Q: The target is an Imm59 family immunity protein from Lactobacillaceae, possibly a single domain of it: MDEKSAKKIITNENLDVNWFNAHELRPYEMVISKVDGRYAVFGTDERAGVWGLITKFDDEEKALDDLIKKARIKI

The starting nanobody, numbered sequentially along its chain, is: QVQLVESGGGLVQAGGSLRLSCAASGSIFSISSMGWYRQAPGKERELVAAISMRSPSTYYADSVKGRFTISRDNAKNTVYLQMNSLKPEDTAVYYCAAVDRIRLENYWGQGTQVTVSS

A model of the two together, with the target as the first chain:
């Protein structure tokens, strides 16, 4: 999905997403970040630490698909 | 560099138990979490259980809740997966993974086969 679609879903479903480092890490959120030319998707724990597998993508739309999937199930 | 060494896989009858171990060594200071993934033939790799190395947080897939328990031994930098009440559907290669919070990288073990016969 493209950025416009992902932002709409995040807003309409009240998903806890940190959009491209819009703020510092917070507890229990899904993060999308651009790292070394790639898109990284990962979650945070109760101490706002990086938690769970980090998934990296070259394609932003695939990264956004993964972000939304994971944010819905709160991994 | 992080090396993950898995052990404890094998063949077991349905209803039985296995305990998997994953020992981490090398540059482990930046490891924030470890977990177990599994992959059955023709299926995607799925998260089974995860544990934070920095907090009390754990996670379990719905399919294993109440049957599997993840734990850690901080002195040995080792995580365990206690698998009880095993079912044929649990048959898969089980992979240990570790997450590096500084490099934003994952490390994988080679995998250990778990086979549950009916």
């Amino acid at each position: 999905m493209d950025e416009k679609s992902a932002k709409k879903i995040i807003t309409n479903e009240n998903l806890d997403v940190n959009w491209f480092n819009a703020h510092e890490l917070r507890p229990y959120e899904m993060v999308i970040s651009k790292v070394d030319g790639r898109y990284a998707v990962f979650g945070t724990d109760e101490r706002a630490g990086v938690w769970g597998l980090i998934t990296k993508f070259d394609d932003e739309e695939k990264a956004l698909d993964d972000l939304i999937k994971k944010a819905r199930i709160k991994i | 560099q992080v090396q993950l060494v898995e052990s404890g896989g094998g063949l077991v009858q349905a209803g039985g138990s296995l305990r998997l171990s994953c020992a981490a060594s090398g540059s482990i200071f930046s490891i924030s979490s470890m977990g177990w993934y599994r992959q059955a033939p023709g299926k995607e790799r799925e998260l089974v259980a995860a544990i934070s190395m920095r907090s009390p947080s754990t996670y379990y897939a719905d399919s294993v809740k109440g049957r599997f328990t993840i734990s850690r031994d901080n002195a040995k930098n080792t995580v365990y997966l206690q698998m009880n009440s095993l079912k044929p559907e649990d048959t898969a290669v089980y992979y240990c993974a570790a997450v590096d919070r500084i490099r934003l990288e994952n490390y994988w073990g080679q995998g250990t086969q778990v086979t549950v016969s009916s």

A: Every structure and change in binding discussed here is a computational prediction, unconfirmed by measurement.

Q: With the starting nanobody as the reference, what would you expect p.Ile51Ser, in CDR2, to do to binding?

A: Probably nothing. The change trades a hydrophobic side chain for a small polar one, but neither version has a reliably modelled position on the target, so there are no contacts to compare. The reference stays.

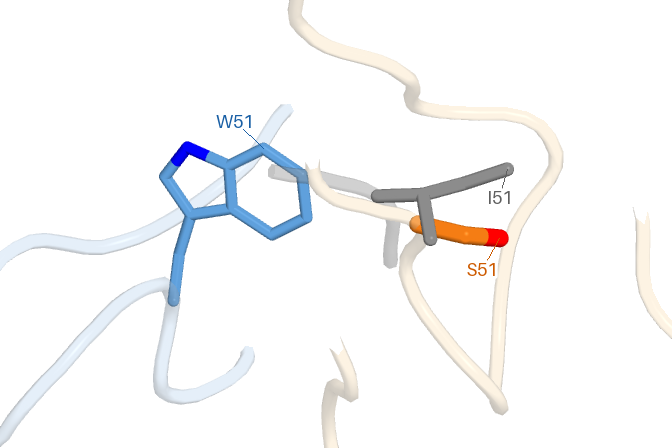
The binder's p.Ile51Ser beside target Trp51, with the old side chain gray, the new one orange and target residues blue. Here and below, any dashes link polar atoms that lie close in one sampled model; the text counts only contacts that most of the models share.

Q: Can the p.Ser57Met mutant, also in CDR2, out-bind the reference?

A: Yes, it is predicted to. The previously uncertain complex takes a defined shape, with Met57 lying against the target's Tyr28, Asp45 and Trp51. A long, flexible, nonpolar side chain plausibly reaches aromatic surfaces that serine cannot. This mutant becomes the reference.

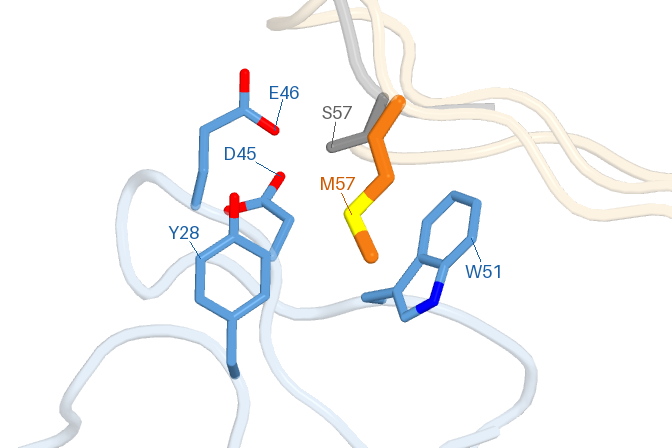
The binder's p.Ser57Met with target Tyr28, Asp45, Glu46 and Trp51.

Q: Does pairing p.Ile51Leu with p.Asn106Phe, in CDR3, improve binding, or is it a liability?

A: It's a large predicted liability, and both are dropped. In the reference, the binder's Ile51 only grazes target Trp51, while Asn106 rests against target Leu53 and Ile54 and hydrogen-bonds to the Ile54 backbone. The mutant cannot be placed with confidence. Phenylalanine cannot make that bond, a possible cause, though the two changes are not separated here.

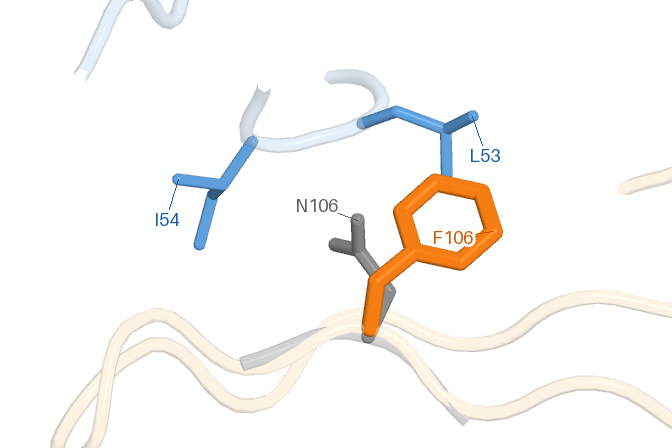
The binder's p.Asn106Phe, laid onto the earlier design's pose, with target Leu53 and Ile54.

Q: Were the binder to carry p.Ser33Asp in CDR1, how would it fare?

A: Likely worse than the reference, which stays. Like serine, aspartate touches target Trp51 and hydrogen-bonds to the backbone of target Gly52. Elsewhere, the binder's Ser32 and Leu104 gain contacts with target Val50 and Phe42, respectively. However, its Ser52 loses a hydrogen bond to target Asp45, its Ser55 leaves target Glu46, and its Leu47 leaves target Ile75. The larger, charged side chain may shift how the binder sits.

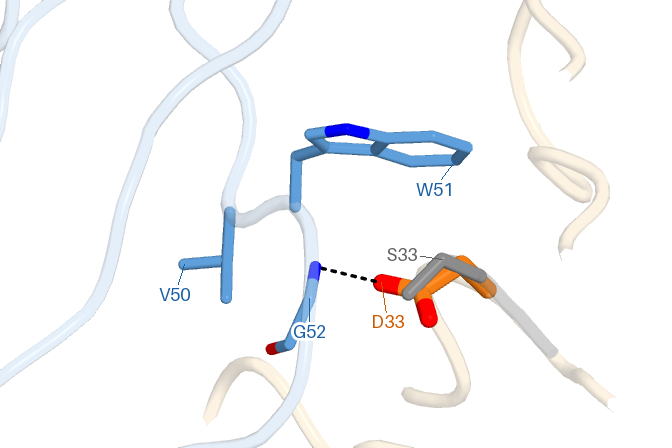
The binder's p.Ser33Asp with target Val50, Trp51 and Gly52.

Q: Is the CDR2 mutant p.Pro56Tyr a stronger or weaker binder than the reference?

A: Neither; it is predicted to be about on par. Proline and tyrosine both just brush target Glu46, so the aromatic ring appears to find nothing useful to do. Proline stays.

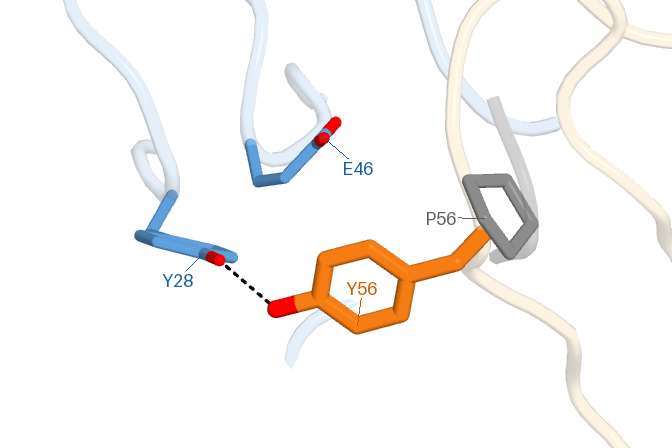
The binder's p.Pro56Tyr with target Tyr28 and Glu46.

Q: What would you expect p.Glu105Gln, in CDR3, to do to the strength of binding?

A: Probably nothing, and it is not kept. Either residue makes only glancing contact with target Ile54 and Lys56. Removing the negative charge has no apparent cost, which suggests that the glutamate gains little from the nearby lysine.

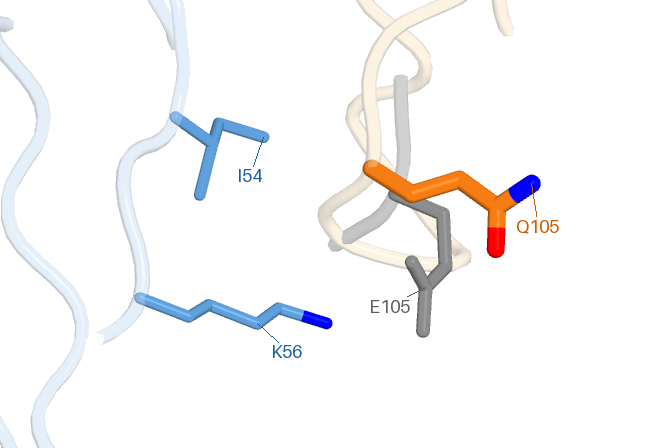
The binder's p.Glu105Gln with target Ile54 and Lys56.

Q: Can p.Asn106Ile out-bind the reference?

A: No, it is predicted to fall far short, so asparagine stays. The complex becomes too uncertain to describe. Isoleucine might seem a natural partner for target Leu53 and Ile54, but it cannot reproduce asparagine's hydrogen bond to the Ile54 backbone. This single change shows that position 106 is sensitive by itself.

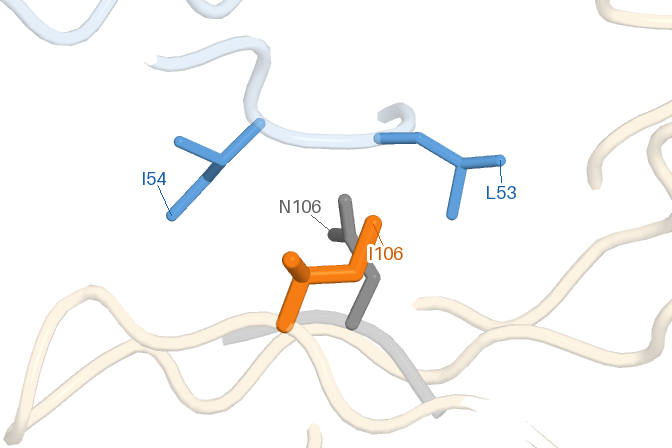
The binder's p.Asn106Ile with target Leu53 and Ile54.

Q: Does p.Pro56Thr improve binding, or is it a liability?

A: It greatly improves predicted binding and becomes the reference. Where proline skimmed target Glu46, threonine hydrogen-bonds to it. CDR1 also engages target Val50: the binder's Ser32 settles against it, and Ser33 bonds to its backbone through both side chain and main chain. In exchange, the binder's Ser52 loses its bond to target Asp45, and its Ser55 leaves Glu46. Since tyrosine brought no gain, the benefit probably comes from a short, well-placed hydrogen-bond donor rather than from merely removing proline.

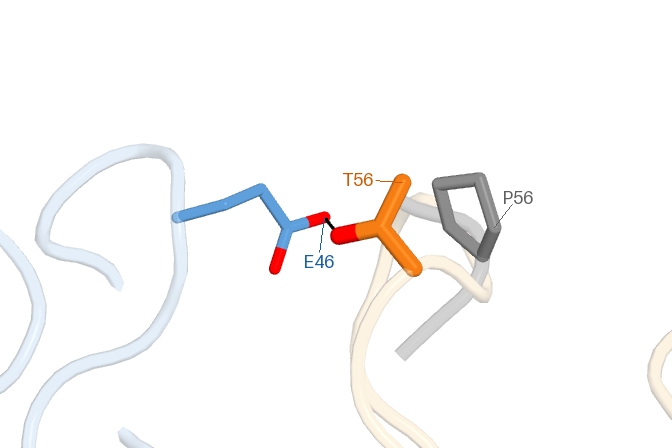
The binder's p.Pro56Thr with target Glu46.

Q: Were the binder to carry p.Ser33Ala and p.Ser52Arg together, how would it fare?

A: Likely far worse than the reference, so both serines stay. No dependable binding arrangement emerges. In the reference, the binder's Ser33 bonds to the backbone of target Val50 and Gly52, while its Ser52 sits against target Asp45 and Trp51 and bonds to Glu46. Alanine lacks the hydroxyl, and arginine may be too bulky despite its acidic neighbours. Either change, or both, could be responsible.

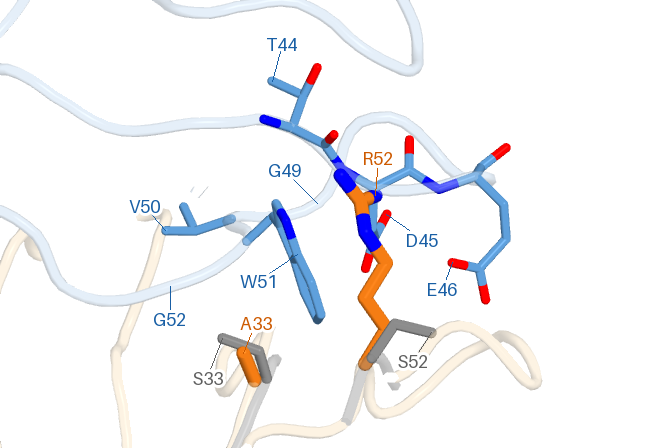
The binder's p.Ser33Ala and p.Ser52Arg, laid onto the earlier design's pose, with target Asp45, Glu46, Val50, Trp51 and Gly52.

Q: Is p.Met57Ile a stronger or weaker binder than the reference?

A: Much weaker, by prediction, and methionine stays. Isoleucine still meets target Tyr28, Asp45 and Trp51, so the local contacts do not explain the loss. Farther away, the binder's Ala97 gains contact with target Leu53, but the links from Ser32 and Ser33 to target Val50 disappear. Perhaps a branched side chain seats the binder differently.

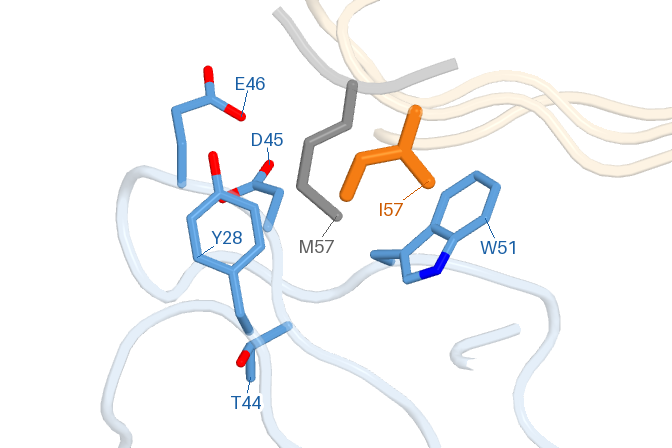
The binder's p.Met57Ile with target Tyr28, Asp45 and Trp51.

Q: What would you expect p.Met57Thr to do to binding?

A: Probably weaken it greatly, so it is not kept. Threonine retains target Asp45 and Trp51 but no longer reaches Tyr28. The binder's Ser55 picks up target Arg47, while the CDR1 links to target Val50 are again lost. Taken with serine and isoleucine, this suggests that the site favors methionine's length and flexibility as well as its hydrophobicity.

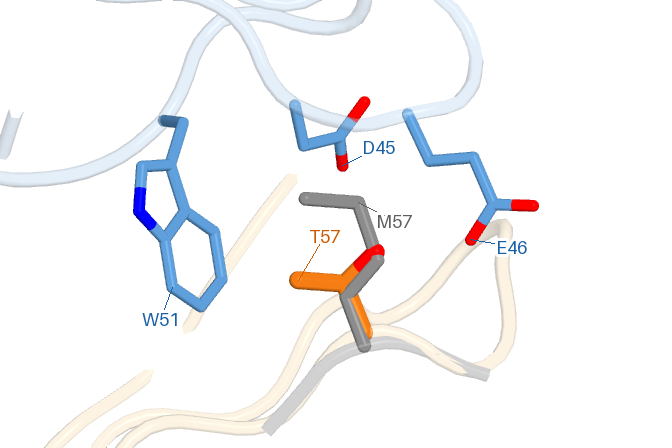
The binder's p.Met57Thr, with the old binder laid onto the new pose, beside target Asp45, Glu46 and Trp51.

Q: Can p.Thr58Trp, in CDR2, out-bind the reference?

A: No, it is expected to fall far short, and threonine stays. Both side chains have only marginal contact with target Trp51. The binder's Ser55 gains a hydrogen bond to target Asp45, but Ser32 and Ser33 lose their links to target Val50. The bulky ring may disturb the binder indirectly; its own contacts give no explanation.

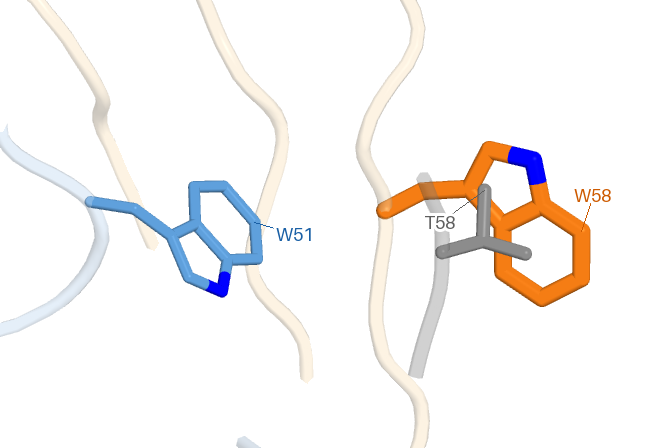
The binder's p.Thr58Trp with target Trp51.

Q: Does p.Asn106Met improve binding, or is it a liability?

A: It's a large liability in the predictions, and is dropped. Methionine keeps asparagine's contact with target Leu53 and Ile54 but loses the hydrogen bond to the Ile54 backbone. The binder's Leu47 gains target Leu53, while CDR1 loses its hold on target Val50. Nonpolar contact alone seems unable to replace the amide's bond.

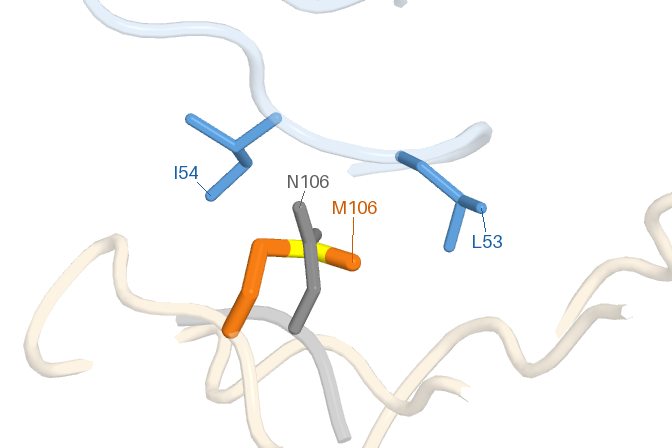
The binder's p.Asn106Met with target Leu53 and Ile54.

Q: Were CDR2 to carry p.Ser52Ala and p.Arg54Lys, how would the binder fare?

A: Likely far worse than the reference, which stays. Alanine keeps target Trp51 but loses serine's contact with Asp45 and bond to Glu46. The binder's Arg54 lay along target Glu46 and Arg47, bonding to Glu46 through its own backbone; lysine merely grazes Arg47. The binder's Ser55 gains contacts with target Asp45, Glu46 and Arg47, but the CDR1 links to target Val50 vanish. Losing two bonds to Glu46 is a plausible cause, though neither change can be singled out.

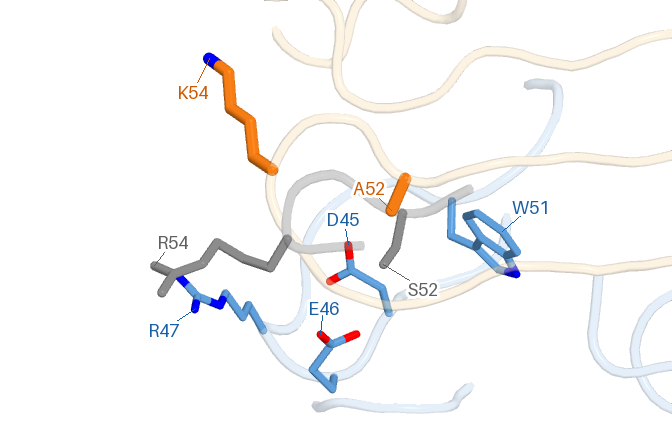
The binder's p.Ser52Ala and p.Arg54Lys with target Asp45, Glu46, Arg47 and Trp51.

Q: Is the CDR3 mutant with p.Arg101Asp and p.Leu104Gly a stronger or weaker binder than the reference?

A: Stronger, according to the predictions, and it becomes the reference. Asp101 keeps arginine's contact with target Val50 and adds a salt bridge to target Arg47. Gly104 gives up leucine's contacts with target Val35, Phe42 and Ile54 and its backbone bond to Lys56, now only skimming Ile54 and Lys56.

Elsewhere, the binder's Met53 meets target Arg47 and its Ser33 meets target Gly52. The earlier CDR1 links to Val50 are lost, so those exact contacts are evidently dispensable, and Ser32 now bonds to the Val50 backbone. The salt bridge is an appealing explanation, but the gain belongs to the pair of changes.

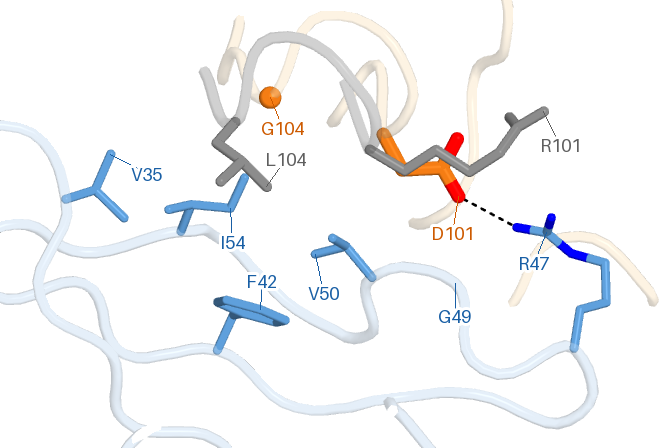
The binder's p.Arg101Asp and p.Leu104Gly with target Val35, Phe42, Arg47, Val50 and Ile54.

Q: What would you expect p.Val99Met with p.Asn106Tyr, both in CDR3, to do to binding?

A: Probably weaken it greatly, and neither is kept. The mutant has no trustworthy placement on the target. In the reference, Val99 nestles against target Val50, Leu53 and Ile54, and Asn106 bonds to the Ile54 backbone. Both replacements are larger and may crowd this patch. The result fits the other changes at position 106, but leaves the effect of Met99 alone unknown.

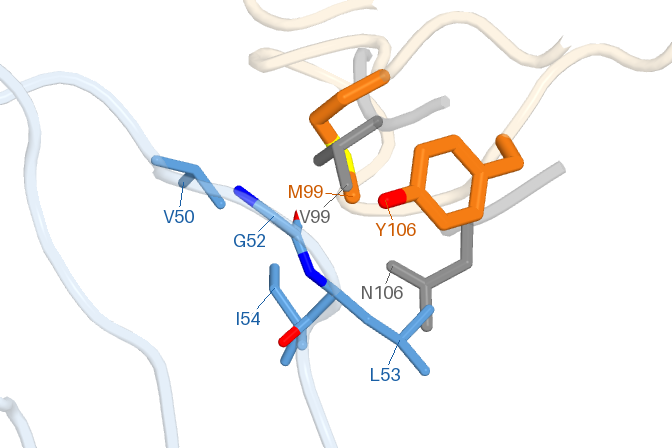
The binder's p.Val99Met and p.Asn106Tyr with target Val50, Gly52, Leu53 and Ile54.

Q: Which design is best overall?

A: The one carrying p.Pro56Thr, p.Ser57Met, p.Arg101Asp and p.Leu104Gly. It is predicted to bind far better than the starting nanobody, with a confidently modelled interface. Its sequence is: QVQLVESGGGLVQAGGSLRLSCAASGSIFSISSMGWYRQAPGKERELVAAISMRSTMTYYADSVKGRFTISRDNAKNTVYLQMNSLKPEDTAVYYCAAVDDIRGENYWGQGTQVTVSS

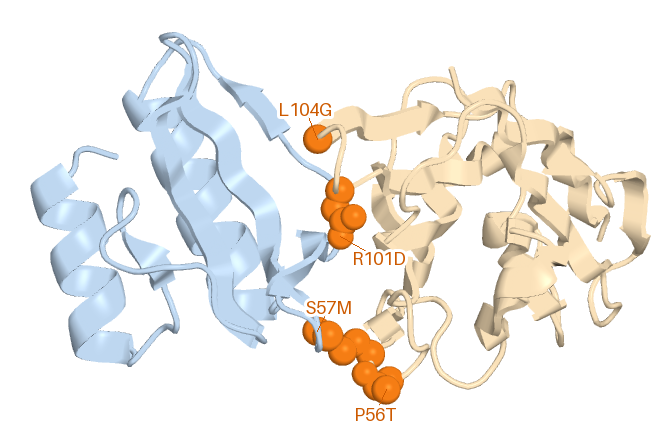
The whole final complex, with the target pale blue, the binder pale orange and side chains that differ from the start as orange spheres.

Q: What does this target want from a binder?

A: The predictions favor nonpolar contact combined with well-placed hydrogen bonds. In CDR2, they favor long, flexible Met57 against target Tyr28 and Trp51, and small hydroxyl side chains at positions 52 and 56 for target Glu46, which the backbone of the binder's Arg54 also engages. In CDR1, Ser32 and Ser33 bond to the backbone of target Val50 and Gly52.

In CDR3, the predictions favor Asn106, whose amide bonds to the backbone of target Ile54, and Asp101 opposite target Arg47, tested only alongside Gly104. The binder's Val99 and framework Tyr37 and Trp108 cover target Leu53, while its Leu47 and Tyr59 meet target Ile75.

The predictions argue against hydrophobic replacements at binder position 106, short or branched side chains at 57, aspartate at 33 and tryptophan at 58. Changing Ser52 also looks risky, although that evidence comes only from paired changes.